User: Which surface does this nanobody cover on its target, an ORF6N domain-containing protein from Mucilaginibacter?

Target: MPSPQTLINLLTGKVFKIRGQVVVFDFDAAALYEVNIAVLHKAVTKHSQRFPNDFMFWLTPEEWQEIAEQISPGLSKTKLLPPLAFTNGGLFMLSSVLKGPRAAQVSVLIIESLFSYKKIIDTNR

Starting nanobody: QVQLVETGGGLVQPGGSLRLSCTASGFTVSKYLMNWVRQAPGKGLEWLSGIQWGNGVTYYADSVKGRFTISRDNAKNTLYLQMNSLQPDDTAVYFCAKSPDGGYYGDSPLDNIDYWGQGTQVTVSS

Backbone model:
Amino acid sequence: MPSPQTLINLLTGKVFKIRGQVVVFDFDAAALYEVNIAVLHKAVTKHSQRFPNDFMFWLTPEEWQEIAEQISPGLSKTKLLPPLAFTNGGLFMLSSVLKGPRAAQVSVLIIESLFSYKKIIDTNR
Amino acid sequence: QVQLVETGGGLVQPGGSLRLSCTASGFTVSKYLMNWVRQAPGKGLEWLSGIQWGNGVTYYADSVKGRFTISRDNAKNTLYLQMNSLQPDDTAVYFCAKSPDGGYYGDSPLDNIDYWGQGTQVTVSS
Repeated sequence: MPSPQTLINLLTGKVFKIRGQVVVFDFDAAALYEVNIAVLHKAVTKHSQRFPNDFMFWLTPEEWQEIAEQISPGLSKTKLLPPLAFTNGGLFMLSSVLKGPRAAQVSVLIIESLFSYKKIIDTNR
Repeated sequence: QVQLVETGGGLVQPGGSLRLSCTASGFTVSKYLMNWVRQAPGKGLEWLSGIQWGNGVTYYADSVKGRFTISRDNAKNTLYLQMNSLQPDDTAVYFCAKSPDGGYYGDSPLDNIDYWGQGTQVTVSS
């Protein structure tokens, strides 16, 4: 198996802070898991019991207006509706509801990062 | 058997208010993106407003922002549109519309609708 990239490397420039939460948007989560965004949305709604409010939430139009222009000019025009945001818990939970070998790969990357990530969070308190 | 039944349409004077209701059956309103759409005489469909599943974030077309308010009552499985400051160009048939499970947003909200109500007529005239 080739040496996998770390989760940090895969999510570079794709992590945002919204409402005091560190999040990844649905289009970047879908890219990470290598699934169509429609497939991601269906899996989440089908398994809604696994996604409490502190795992995911929709951005408001106001939040999206600000963030989209930071990502790239005109993005709010090409993506008319605000995205779904996943916290760390939500991003991991996606691995339990998505199918295929990529979901397994991503779950391993998240677990490996969790041991390092938790250490980083604990030292930054 | 998904059904959407709109009520509350009628004749209203300019500047007036009206509240539309959409009673849903065959599905739970709070689990789907729900929409209001209208069609004025001789014109195409115009998406007006939506309310998301989950935390219920609301969206509005610029033409109605500040005048219309979308809401839902999960106990009654009913979607509402409160329309204030109505003008003659708000005259249209108003439709309640459901987006599909796990709905995908393309270039337009109208591309993301799988079930429509029958519509209710709103006429704004003196």

Expert: It covers a largely hydrophobic patch: the target's helical Ile37 and Val44, strand residues Met56, Trp58 and Leu84, and loop residues including Leu81 and Pro82. All structures and binding effects here are computed, not measured. Numbering is sequential along each chain and follows no antibody scheme. Each mutant is compared with the template, the best design so far.

User: What does swapping glycine 102 to proline in CDR3 do?

Expert: Predicted affinity is about the same, so the template keeps glycine. Gly102 grazes the target's helix, while proline rests against target Trp58, a new contact with no evident benefit.

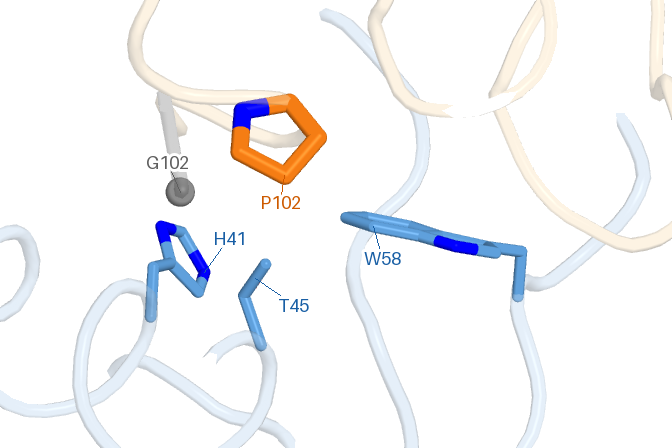
Glycine 102 to proline near target His41, Thr45 and Trp58, with the old binder overlaid on the new pose, the old residue gray, the new orange and the target's blue. In every panel, a dashed line is a polar contact in that particular model; the text counts only contacts that most of the models share.

User: And aspartate 101 to glutamate, next door?

Expert: Predicted binding is essentially unchanged, and aspartate stays. Both acids skim target Lys42 and Thr45. The longer glutamate also reaches target Lys46, but only faintly.

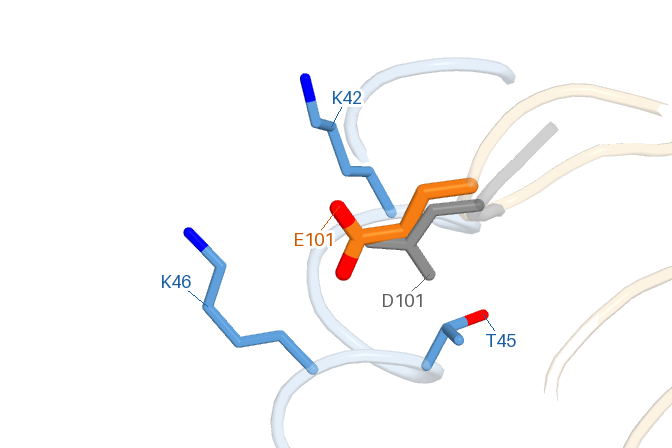
Aspartate 101 to glutamate, with target Lys42, Thr45 and Lys46.

User: What about tryptophan 53 to glutamate in CDR2?

Expert: This swap is expected to reduce affinity and is dropped. Tryptophan lies against target Val44, Met56, Trp58 and Leu84, and its backbone hydrogen-bonds to Trp58. The mutant cannot be placed reliably, but a charged side chain probably suits this greasy patch poorly.

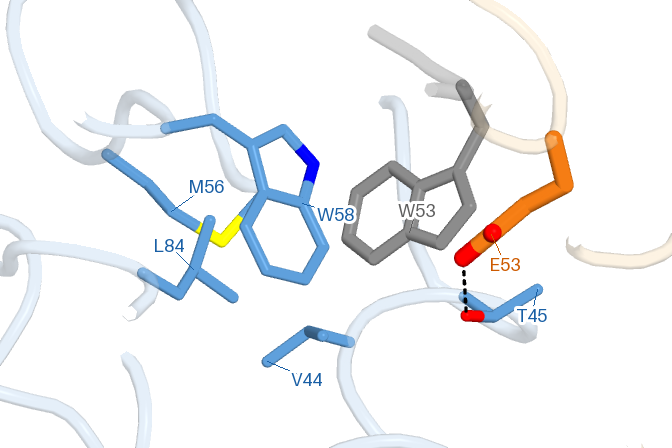
Tryptophan 53 to glutamate, with target Val44, Thr45, Met56, Trp58 and Leu84.

User: Tyrosine 104 to glutamate in CDR3?

Expert: Predicted affinity is similar, and the template stands. Tyrosine contacts target Ile37, while the glutamate's placement is uncertain, so contacts cannot explain the tolerance.

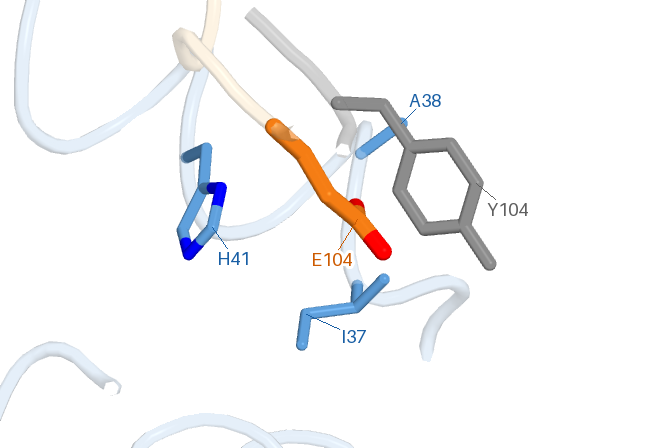
Tyrosine 104 to glutamate, with target Ile37, Ala38 and His41.

User: How does asparagine 55 to aspartate in CDR2 fare?

Expert: The mutant is expected to be a stronger binder and becomes the template. Asparagine hydrogen-bonds to the backbone of target Trp58, whereas aspartate nestles against that residue. The binder's Tyr105 also replaces Tyr104 against target Ile37. The swap adds negative charge at nearly constant size, though these contacts do not clearly explain the gain.

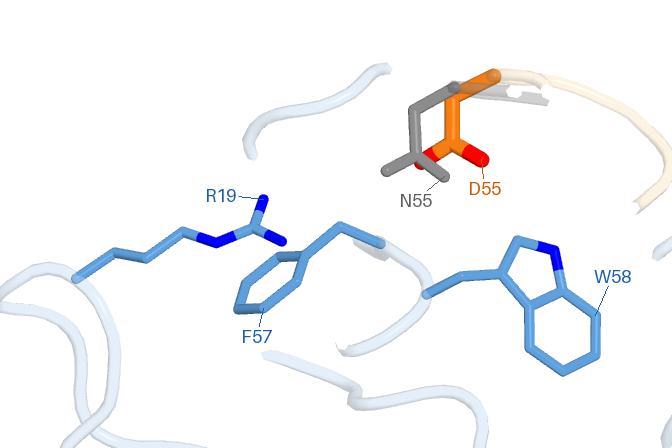
Asparagine 55 to aspartate, with target Arg19, Phe57 and Trp58.

User: Tryptophan 53 to tyrosine?

Expert: Predicted affinity is higher, and tyrosine is carried forward. It keeps the packing and backbone hydrogen bond with target Trp58, but trades Val44, Met56 and Leu84 for the target's His41 and Thr45. A new hydrogen bond to His41 suggests that a ring with a polar tip suits this side of the helix.

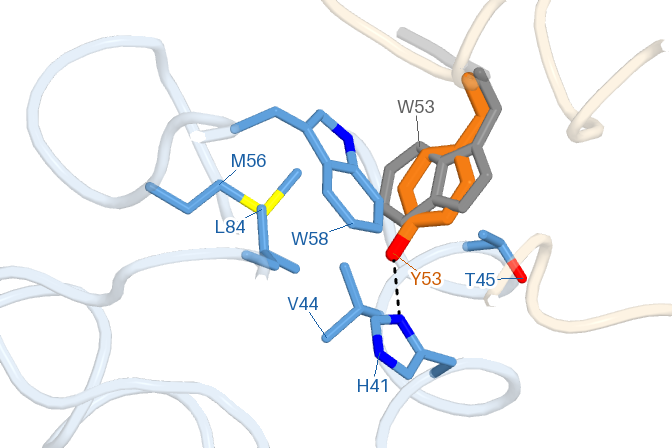
Tryptophan 53 to tyrosine, with target His41, Val44, Thr45, Met56, Trp58 and Leu84.

User: What about three CDR3 swaps together: aspartate 101 to tyrosine, tyrosine 104 to leucine and proline 109 to valine?

Expert: Together they are expected to enhance affinity, and all enter the template. Where Asp101 only brushes target Lys42, tyrosine lies along Ala38, His41 and Lys42. Leu104 gives up target Ile37, which Tyr104 contacts again in the preceding template, and grazes Leu80 and Leu81. Val109, like proline, sits against target Leu81, now joined by the binder's Leu33. Better coverage of the helix is a plausible cause, but no swap is isolated here.

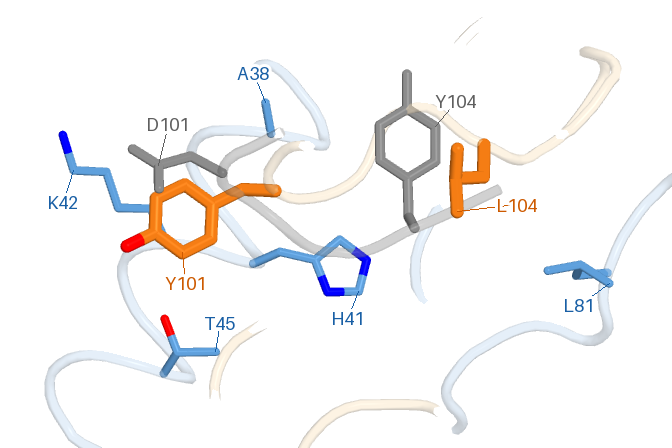
Aspartate 101 to tyrosine and tyrosine 104 to leucine, with the old binder overlaid on the new pose, near target Ala38, His41, Lys42, Thr45 and Leu81.

User: And tyrosine 53 to tryptophan, with proline 100 to aspartate in CDR3?

Expert: Predicted binding is stronger, so both are kept. Tryptophan loses the hydrogen bond to target His41, retains this template's contacts with His41, Val44, Thr45 and Trp58, and adds Leu84. The binder's Tyr101 gains packing and a hydrogen bond with target Thr45. Neither residue at binder position 100 touches the target consistently. Since tyrosine was favored at 53 earlier, the preference may depend on the surrounding CDR3, or Asp100 may help indirectly through loop shape.

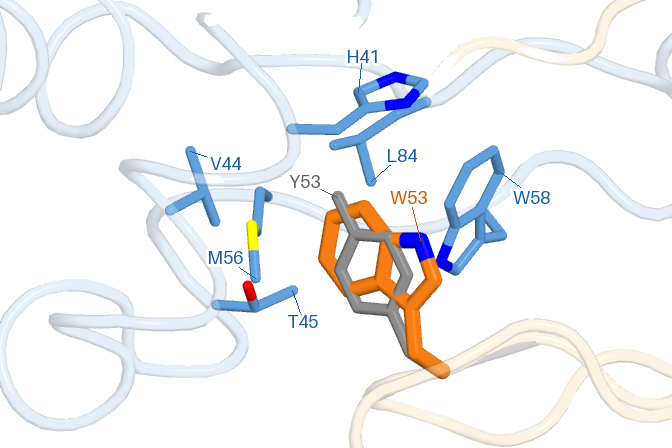
Tyrosine 53 to tryptophan, with target His41, Val44, Thr45, Met56, Trp58 and Leu84.

User: Glutamine 52 to serine in CDR2, plus valine 109 to tyrosine?

Expert: Predicted affinity is far lower, and neither is kept. Ser52 still meets target Trp58 and Tyr109 still meets target Leu81, but the binder shifts. Its Trp53 exchanges target His41 and Leu84 for Met56, and its Tyr105 gains target Ile37 and Ala38. Its Asp55 loses a hydrogen bond that the template makes to the target's Trp58 backbone. Either the shorter serine or the bulkier tyrosine could be responsible.

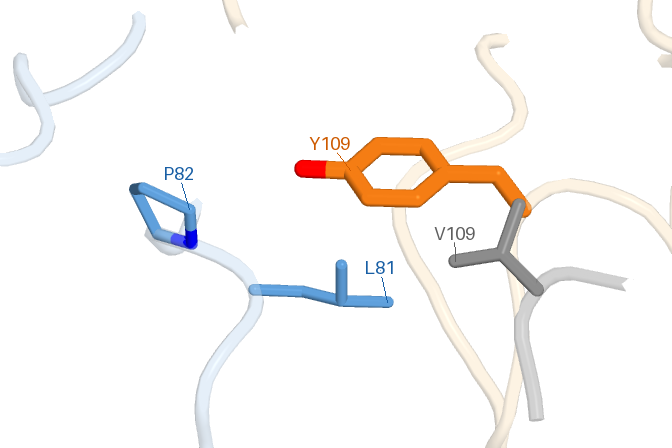
Valine 109 to tyrosine, with target Leu81 and Pro82.

User: What does glutamine 52 to asparagine do alone?

Expert: This mutant is expected to be a much weaker binder, so glutamine stays. Asparagine still touches target Trp58, but the binder's Asp55 loses both its packing and its hydrogen bond there, and Trp53 trades target Thr45 for Met56. Shortening the amide side chain by one carbon apparently unsettles its CDR2 neighbors.

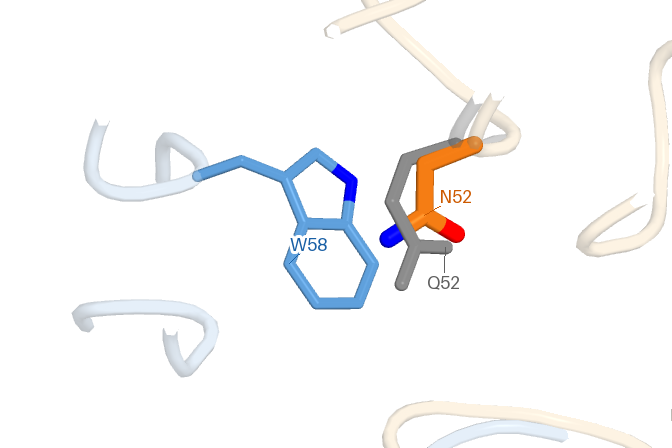
Glutamine 52 to asparagine, with target Trp58.

User: Tyrosine 101 to threonine?

Expert: Predicted binding is weaker, and the template keeps tyrosine. The ring spans target Ala38, His41, Lys42 and Thr45, with a hydrogen bond to Thr45, while threonine reaches only Ala38. New contacts elsewhere, with target Met56, Lys79 and Leu80, do not compensate. Threonine has a hydroxyl too, but seemingly lacks the reach to cover the helix.

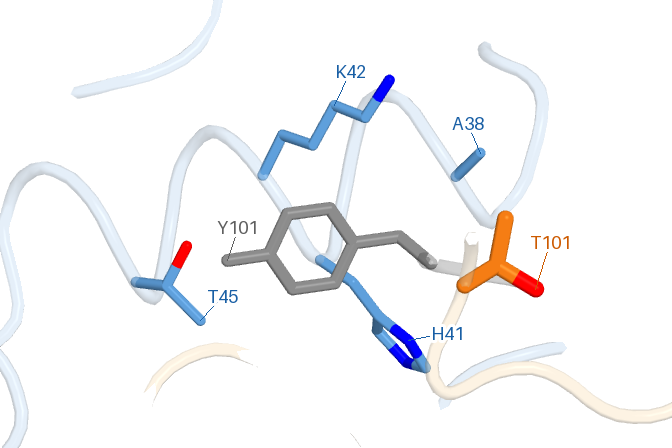
Tyrosine 101 to threonine, with target Ala38, His41, Lys42 and Thr45.

User: How about glutamine 52 to isoleucine?

Expert: The swap is expected to reduce affinity sharply and is discarded. Glutamine rests on target Trp58, while the mutant has no dependable modelled position. A branched, nonpolar side chain may be unable to support CDR2 in the same way.

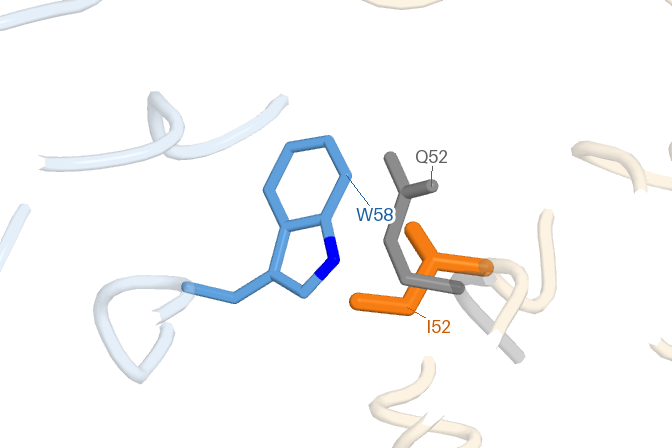
Glutamine 52 to isoleucine, with target Trp58.

User: And glutamine 52 to phenylalanine, tyrosine 59 to methionine and tyrosine 101 to arginine together?

Expert: Predicted binding is far weaker, and the template is unchanged. The original residues cover three parts of the target: Gln52 meets Trp58, Tyr59 in CDR2 meets Pro61, Leu81 and Pro82, and Tyr101 meets the helix. No trustworthy arrangement emerges for the mutant, and the loss cannot be assigned to any one swap.

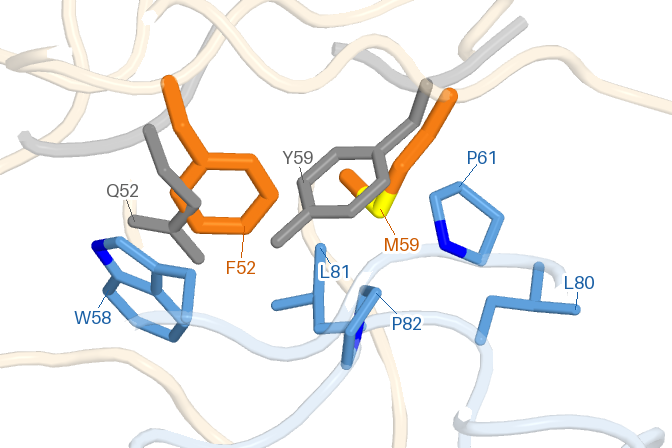
Tyrosine 59 to methionine and glutamine 52 to phenylalanine, with target Trp58, Pro61, Leu80, Leu81 and Pro82.

User: Aspartate 55 to phenylalanine?

Expert: Predicted affinity is lower, so aspartate remains. It sits against target Trp58 and hydrogen-bonds to its backbone, whereas phenylalanine leans on the target's Asn53 instead. The ring cannot make that bond, which probably contributes to the loss.

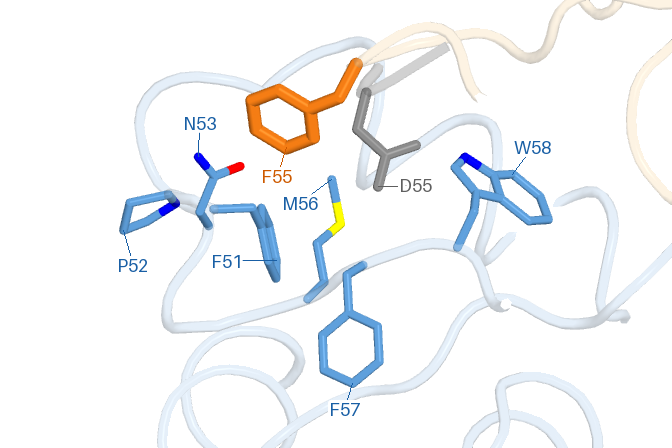
Aspartate 55 to phenylalanine, with target Phe51, Pro52, Asn53, Met56, Phe57 and Trp58.

User: Glycine 106 to alanine in CDR3?

Expert: Predicted affinity hardly changes, and glycine stays. Glycine skims target Lys79 and Leu80, while alanine contacts Leu81 and forms a hydrogen bond between its backbone and that of Lys79. The contacts do not explain why this brings no gain.

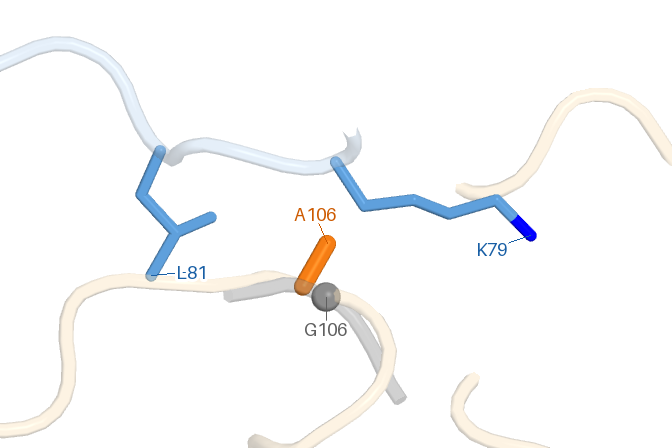
Glycine 106 to alanine, with target Lys79 and Leu81.

User: Which design comes out best overall?

Expert: The current template: QVQLVETGGGLVQPGGSLRLSCTASGFTVSKYLMNWVRQAPGKGLEWLSGIQWGDGVTYYADSVKGRFTISRDNAKNTLYLQMNSLQPDDTAVYFCAKSDYGGLYGDSVLDNIDYWGQGTQVTVSS

It carries asparagine 55 to aspartate, proline 100 to aspartate, aspartate 101 to tyrosine, tyrosine 104 to leucine and proline 109 to valine, with tryptophan restored at 53. It is expected to be a far stronger binder than the starting nanobody, and its interface is modelled with confidence.

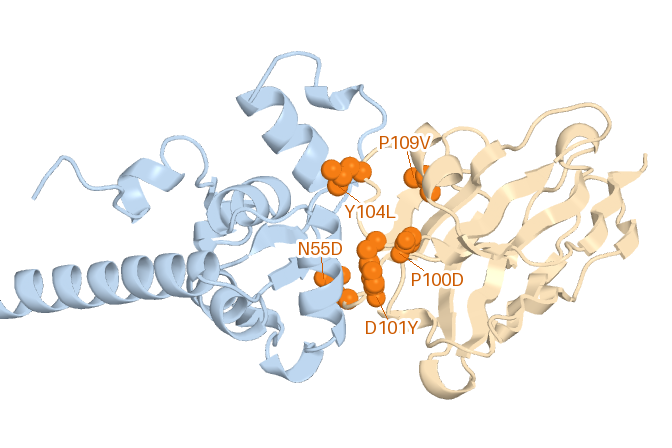
The whole final complex, with the target pale blue, the binder pale orange and side chains that differ from the start as orange spheres.

User: What does this target want from a binder?

Expert: The predictions favor a CDR2 fitted around target Trp58: glutamine at 52, an aromatic ring at 53 and a small, acidic aspartate at 55, with Val57 alongside. In CDR3 they favor tyrosine at 101, long enough to cover the target's helix and hydrogen-bond to Thr45. The binder's Tyr59, Tyr105 and Val109 supply aromatic and nonpolar cover for the target loop from Lys79 to Pro82, although none is tested alone.

They disfavor replacing the binder's Gln52, even with asparagine, and placing glutamate at 53, phenylalanine at 55 or threonine at 101. Extra contacts alone, as at binder positions 102 and 106, need not raise predicted affinity.